Nanobody mutations at the surface of a Caldisericota archease domain

The target is an archease domain-containing protein from a Caldisericota bacterium, and the sequence used may represent a single domain. The binding site spans exposed strands, the end of a helix and neighboring loops. None of the nanobodies described here has been made or assayed, so all structures and effects on binding are predictions.

Target sequence: MPIEEIKHTADIGIKVTGNSIEEVFSEAAKGVVNVAIEGKVEGDEEVHSFEFNGDTKEDLLVEWLNEVLYFLYEKGLVFKNLKKIVFVGEKVMIEAKFLKPENINYLLEIKSATYHNLKIEEKGKGFEVTVIFDT

Starting nanobody: QVQLVESGGGLVQAGGSLRLSCAASGFTSDFYIMAWYRQAPGKEREWVAAIVSINGTTRYADSVKGRFTISRDNAKNTVYLQMNSLKPEDTAVYYCNVKIFSIYEDIERYWGQGTQVTVSA

The predicted pose of the binder on its target:
Amino acid sequence: MPIEEIKHTADIGIKVTGNSIEEVFSEAAKGVVNVAIEGKVEGDEEVHSFEFNGDTKEDLLVEWLNEVLYFLYEKGLVFKNLKKIVFVGEKVMIEAKFLKPENINYLLEIKSATYHNLKIEEKGKGFEVTVIFDT
Amino acid sequence: QVQLVESGGGLVQAGGSLRLSCAASGFTSDFYIMAWYRQAPGKEREWVAAIVSINGTTRYADSVKGRFTISRDNAKNTVYLQMNSLKPEDTAVYYCNVKIFSIYEDIERYWGQGTQVTVSA
């Protein structure tokens, strides 16, 4: 199969908005959860810290979302909310709360967030981004 | 405008069966998740079952596995919940829910008005 045909057939996308770049990072991670699972998630809370380096906010967003996906599928930890997010130069530092449920009702397998047409754009009331995922 | 209309609720004896329907309209995305939730008197609304539009994957809450089956009629944009071996504990208002994903609009979630299911001992 051609790579382009496979990509179009298997890919999904979401649009998220936020009043700030920080909120876009939070809403995008919540979007991953909304796509991947259904039902109420209950479990012990865990706080985890992250540091990513990237030339652009889009690079940082992809790194962040791929880490959220890694936590979800490889560690069984479901993103709940940001506690802290700070941009310094070409770096983002994130402190985030996750839930560790006994069981996760996975609806889809999301392999990665991609750079396909990825741009965080300022629009009227804030910022928006469309993120395409490889499934 | 997105609309969800549930039907099929009613009164049934324990051990009996009911089939709920949810007719969905007013959206064009091919990527959505339809789900059934329920709310018993004095309790929080809880998830029951879900089906994914793009690949037909189904999932169920533990309390209903093996008794309930969710299905979708692609041609009608209608989702069903077949409820077998009903118990008094299944008594609740059952709500249809859709999460709609799109590259054009934010993630949207809509609820139906609900349909009452009453299971008598």
């Amino acid at each position: 199969m051609p790579i382009e045909e496979i990509k179009h057939t298997a890919d999904i996308g979401i649009k998220v908005t936020g009043n700030s770049i920080e909120e876009v990072f939070s809403e995008a991670a919540k979007g991953v959860v909304n796509v991947a699972i259904e039902g109420k998630v209950e479990g012990d809370e865990e706080v985890h810290s992250f540091e990513f380096n990237g030339d652009t906010k889009e690079d940082l967003l992809v790194e962040w979302l791929n880490e959220v996906l890694y936590f979800l599928y490889e560690k069984g930890l479901v993103f709940k909310n940001l506690k802290k997010i700070v941009f310094v130069g070409e770096k983002v530092m994130i402190e985030a709360k996750f839930l560790k449920p006994e069981n996760i009702n996975y609806l889809l397998e999301i392999k990665s967030a991609t750079y396909h047409n990825l741009k965080i754009e300022e629009k009227g009331k804030g910022f928006e981004v469309t993120v395409i995922f490889d499934t | 405008q997105v609309q969800l209309v549930e039907s099929g609720g009613g009164l049934v004896q324990a051990g009996g069966s009911l089939r709920l329907s949810c007719a969905a309209s007013g959206f064009t995305s091919d990527f959505y998740i339809m789900a059934w939730y329920r709310q018993a008197p004095g309790k929080e609304r809880e998830w029951v079952a879900a089906i994914v539009s793009i690949n037909g994957t189904t999932r169920y809450a533990d309390s209903v596995k093996g008794r309930f089956t969710i299905s979708r009629d692609n041609a009608k944009n209608t989702v069903y919940l077949q409820m077998n071996s009903l118990k008094p504990e299944d008594t609740a208002v059952y709500y249809c829910n859709v999460k709609i994903f799109s590259i054009y609009e934010d993630i949207e979630r809509y609820w139906g008005q609900g349909t009452q299911v009453t299971v008598s001992a």

Numbering runs sequentially along each chain rather than following an antibody scheme. In the starting model, CDR3 lies along the target strand G13–K15, while CDR1 and CDR2 cover the target's hydrophobic I12, V35, L107 and L108. Nanobody K99 and R109 form salt bridges with target E38. Each round mutates the current lead, initially the starting nanobody, and is compared with it.

Round 1 introduces A50R/E105Q/D106S. A50 packs against target E38, E105 grazes target K15, and D106 hydrogen-bonds to target T17. The combination is expected to reduce affinity sharply, and no reliable binding mode emerges. Although arginine complements glutamate in charge, it may be too large for the space alanine occupies.

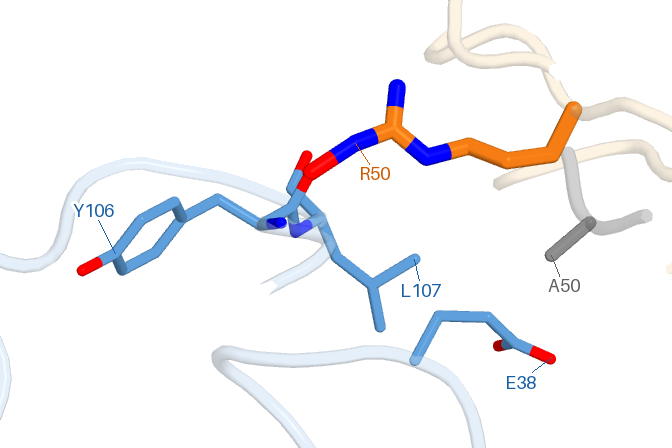
A50R near target E38, Y106 and L107, with the old side chain in gray, the new one in orange and target residues in blue. Each close-up shows one of several predicted models, with close polar atoms joined by dashes; the text counts only contacts that most of the models share.

Round 2 tests F31Y/R59E. F31 in CDR1 contacts target I12, V35 and L108, while R59 in CDR2 rests on target L107 and hydrogen-bonds to the backbone of target Y106. A large loss of affinity is expected, and the model cannot place the variant with confidence. Tyrosine may bring a hydroxyl into a nonpolar patch, and glutamate cannot replace arginine as a hydrogen-bond donor.

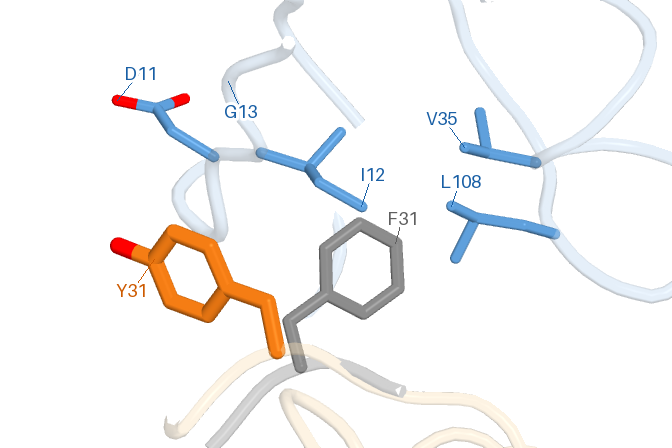
F31Y beside target I12, V35 and L108.

In round 3, F31Y/I54G/R59F alters the same two positions along with I54, which lies against target L108. This set is also expected to reduce affinity greatly and yields no dependable complex. Both variants containing F31Y also lose R59, so their effects cannot be separated.

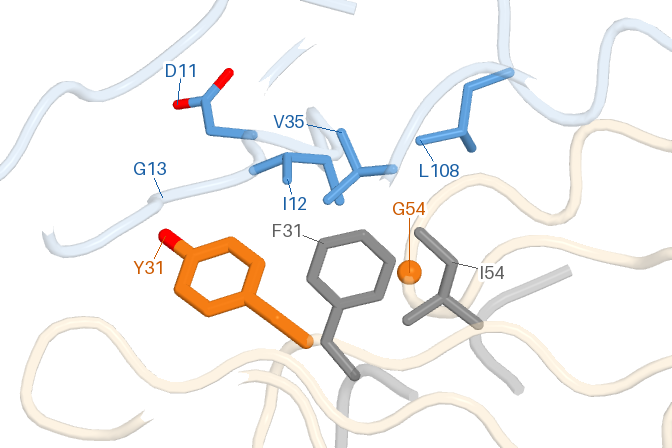
F31Y and I54G with target D11, I12, V35 and L108.

Round 4 brings S102T/Y104E to CDR3, where both original residues hydrogen-bond to target K15 through their backbones. Expected affinity falls steeply, and the binding orientation becomes uncertain. Backbone bonds could in principle survive either mutation, so the contacts offer no clear explanation.

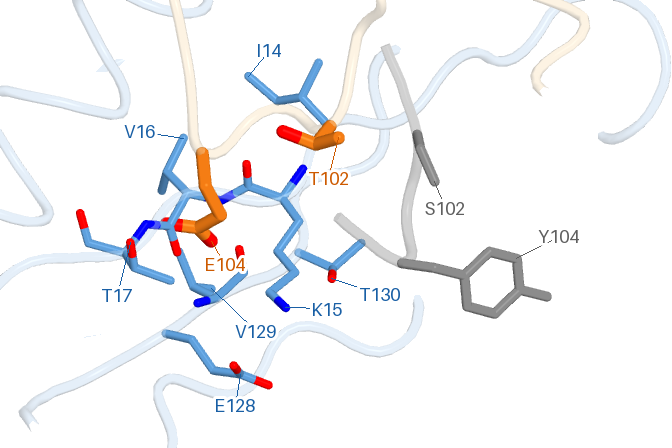
S102T/Y104E laid onto the earlier pose, near target I14, K15, T17 and T130.

Round 5 combines K99Y/D106W/I107D. Besides its salt bridge, K99 bonds to the backbone of target N34 and I37; D106 contacts target T17, and I107 sits against target G31. These mutations are expected to reduce affinity severely, leaving no credible bound structure. Removing the lysine's charge and placing an aspartate against the helix are both plausible causes.

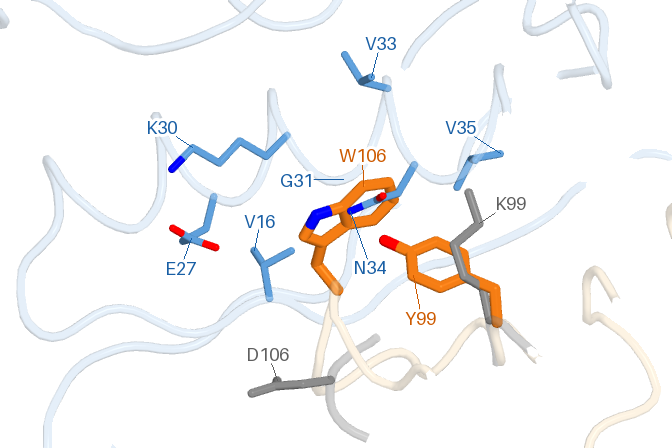
D106W and K99Y laid onto the earlier pose, beside target K30, G31, N34 and V35.

Round 6 makes R59K/N97E/I103D. R59 holds the target's Y106 backbone, N97 lies at the edge of target E38, and I103 contacts target G13 and T130. The variant is expected to reduce affinity. K59 still touches target Y106 and L107 but lacks the hydrogen bond, and D103 keeps only the T130 contacts. E97 puts a negative charge near target E38, which may explain why the R109 salt bridge disappears. Nanobody F101 also loses contact with target I14.

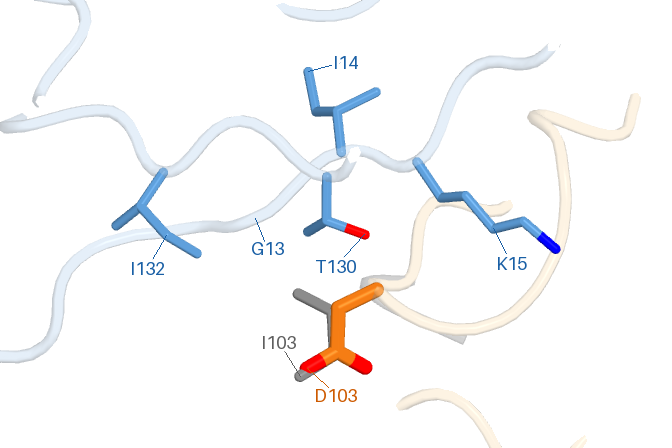
I103D among target G13, K15, T130 and I132.

Round 7 pairs I54R/D106P, replacing the isoleucine on target L108 and the aspartate bonded to target T17. The pair is expected to enhance affinity and becomes the current lead. R54 hydrogen-bonds to the backbone of target D11, while P106 only brushes target K15 and T17. The new bond may help, as may a CDR3 stiffened by proline, but neither mutation is tested alone.

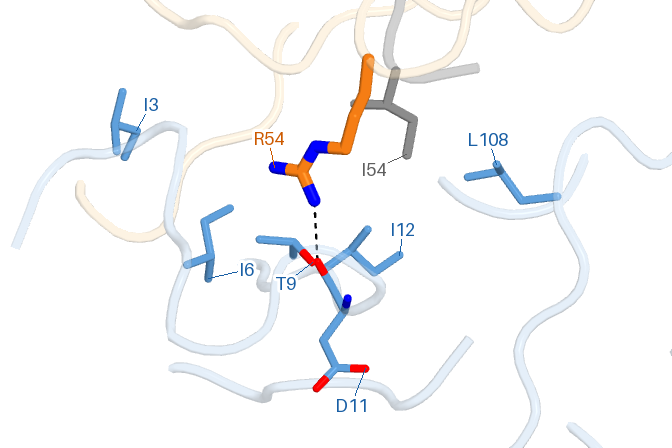
I54R near target T9, D11, I12 and L108.

Round 8 adds V52L/F101W/I107V. In the current lead, V52 scarcely reaches target L107 and L108, F101 rests on target N34 and V35, and I107 meets target N34. A steep drop in affinity is expected, with no well-defined complex. The larger tryptophan ring may not fit against the helix.

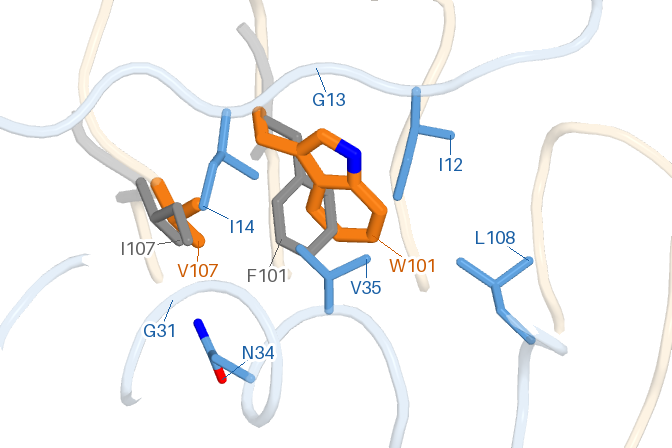
F101W and I107V with target I12, G13, N34 and V35.

Round 9 tries V52L/S102T/I107V, changing the same two valine and isoleucine positions together with S102, whose backbone pairs with target K15. This combination is expected to enhance affinity and is carried forward. The nanobody shifts on the target: L52 now packs against target L107 and L108, V107 forms a backbone hydrogen bond with target G13, and T102 has no persistent contact. Nanobody I33, T57 and R59 gain contacts along the target's N105–L108 loop, while framework Y37 and E44 lose their bonds to target E38 and K40. Fuller coverage of the two leucines probably outweighs those losses. Since V52L and I107V also appear in round 8, the difference lies in omitting F101W, adding S102T, or both.

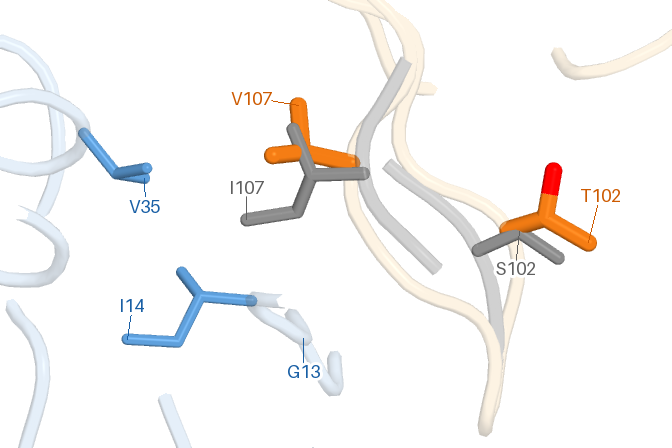
I107V and S102T near target G13, I14 and V35, with the old binder laid onto the new pose.

Round 10 applies L52I/T57Q to CDR2, where L52 covers both target leucines and T57 touches target L107. The changes are expected to reduce affinity. I52 reaches only L107, Q57 makes no lasting contact, and nanobody A50 and R59 slip from target E38 and N105, respectively. Thinner packing on this loop seems to cost more than is gained from new contacts elsewhere, including a restored bond from nanobody Y37 to target E38.

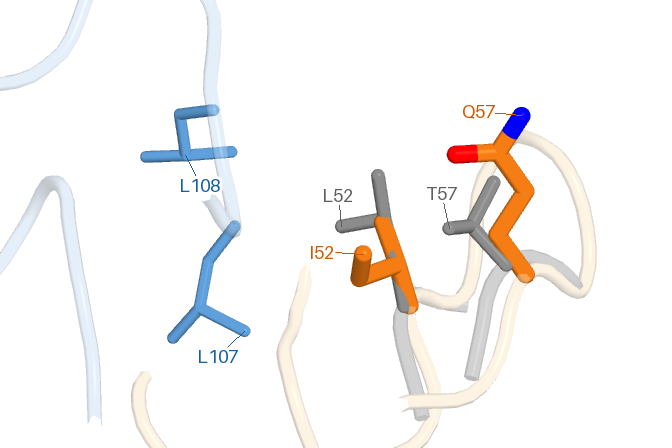
L52I/T57Q beside target L107 and L108.

Round 11 introduces K99E/R109Y. Both original residues hydrogen-bond to target N34, and K99 retains its salt bridge to target E38. Here the expected reduction in affinity is large, and no trustworthy pose results. The likely reason is that two positive charges are removed and attraction to E38 turns into repulsion.

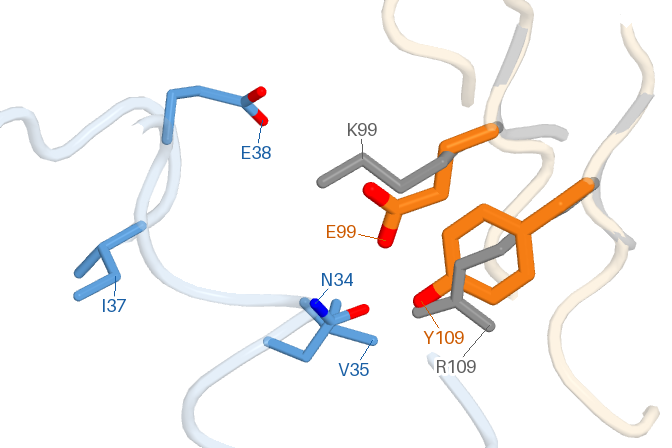
K99E/R109Y laid onto the earlier pose, near target N34, I37 and E38.

In round 12, F101M/Y104R replaces two aromatic residues: F101, now on target I12, V35 and L108, and Y104, on target H116. The pair is expected to reduce affinity substantially. R104 keeps the H116 contact and adds a salt bridge to target D11, but M101 touches only I12. The salt bridge apparently cannot make up for lost hydrophobic packing.

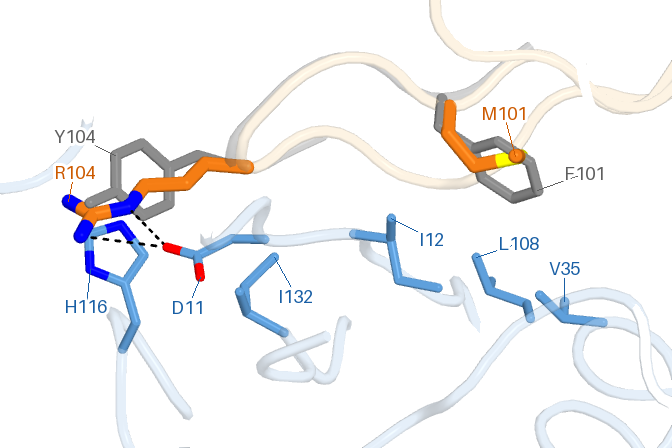
Y104R and F101M with target D11, I12, V35, L108 and H116.

Round 13 examines F31N/T57K/V107I. F31 lies on target I12 and L108, T57 on target L107, and V107 pairs with the backbone of target G13. Affinity is expected to fall markedly, and the complex is not reliably resolved. Asparagine and lysine are probably poor partners for these nonpolar surfaces.

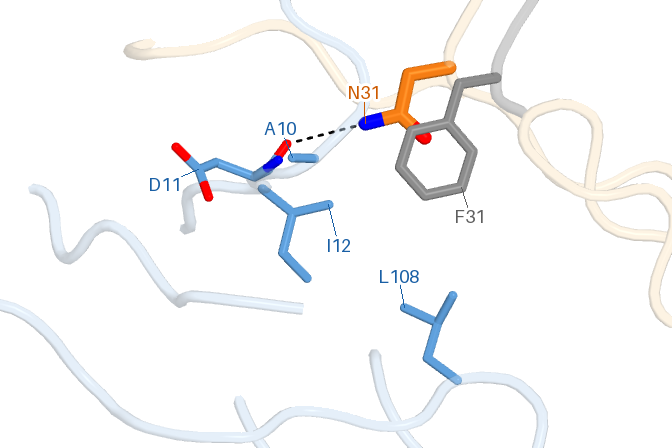
F31N next to target A10, D11, I12 and L108.

Round 14 tests L52I/T57P/E105W. L52 and T57 sit on the target's leucine pair, and E105 lightly contacts target I12, G13 and I132. The set is expected to reduce affinity strongly, with no convincing placement. L52I may again weaken packing, though proline could distort CDR2 and tryptophan could crowd the target strand.

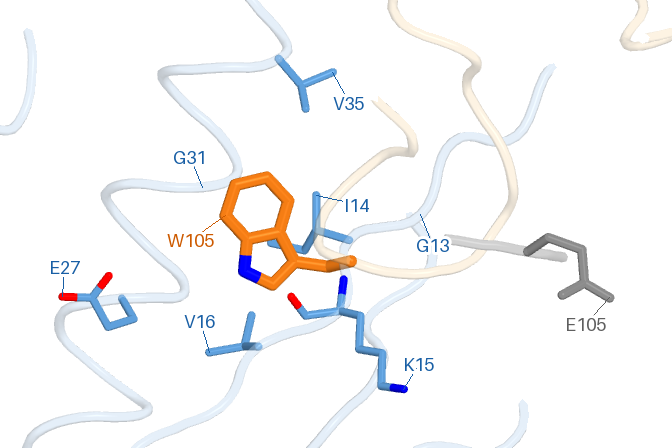
E105W laid onto the earlier pose, near target G13, I14, K15 and V35.

Round 15 makes L52M/R59V/F101N. L52 covers the target leucines, R59 lines target N105–L107 and bonds to its backbone, and F101 bridges target I12, V35 and L108. A major loss of affinity is expected, and the model finds no consistent binding mode. Valine cannot supply the hydrogen bond, and asparagine likely leaves the hydrophobic patch poorly covered.

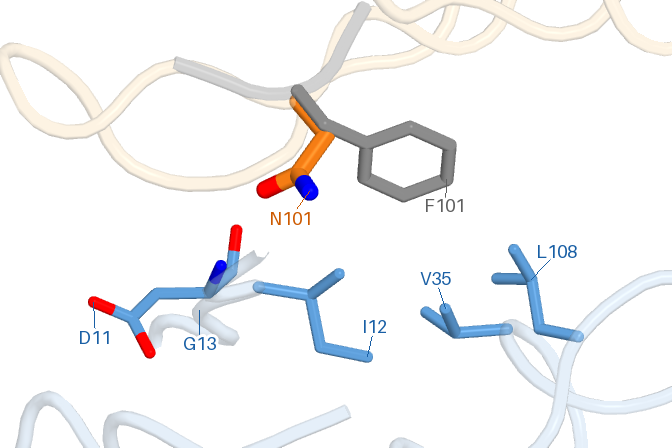
F101N laid onto the earlier pose, beside target I12, V35 and L108.

The best design is the round 9 lead, carrying V52L/I54R/S102T/D106P/I107V. It is expected to enhance affinity greatly over the starting nanobody, although its modelled interface is only moderately certain.

Final nanobody: QVQLVESGGGLVQAGGSLRLSCAASGFTSDFYIMAWYRQAPGKEREWVAAILSRNGTTRYADSVKGRFTISRDNAKNTVYLQMNSLKPEDTAVYYCNVKIFTIYEPVERYWGQGTQVTVSA

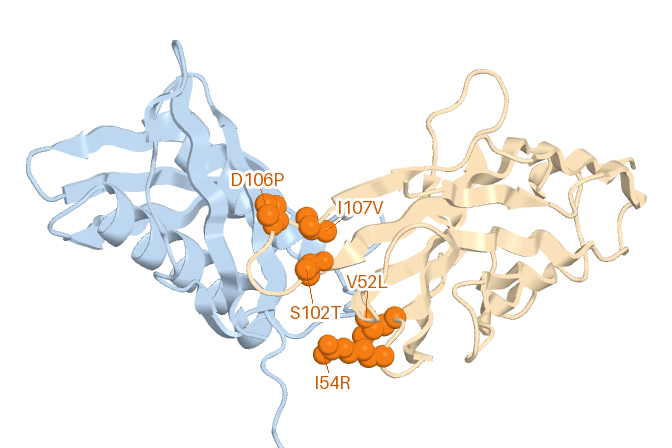
The final complex, with the target in pale blue, the nanobody in pale orange and side chains that differ from the start as orange spheres.

The predictions favor close nonpolar packing on target I12, V35, L107 and L108. The nanobody supplies this through phenylalanines at 31 and 101 and leucine at 52, supported by I33 and T57. They also favor hydrogen-bond donors where the target exposes backbone: R59 at target Y106, and K99 at target N34, where the lysine also pairs with target E38. Nanobody W47 and the small A50 pack against that glutamate, while in CDR3, P106 rests on target K15 and T130, V107 pairs with target G13, and Y104 covers target H116. R54 and T102 are retained but make no steady contact in the final model. Because mutations always come in groups, individual preferences remain inferences. With that caveat, the predictions argue against acidic residues near target E38, polar replacements over the hydrophobic patch, isoleucine at nanobody position 52, and replacing F31, R59, K99 or F101.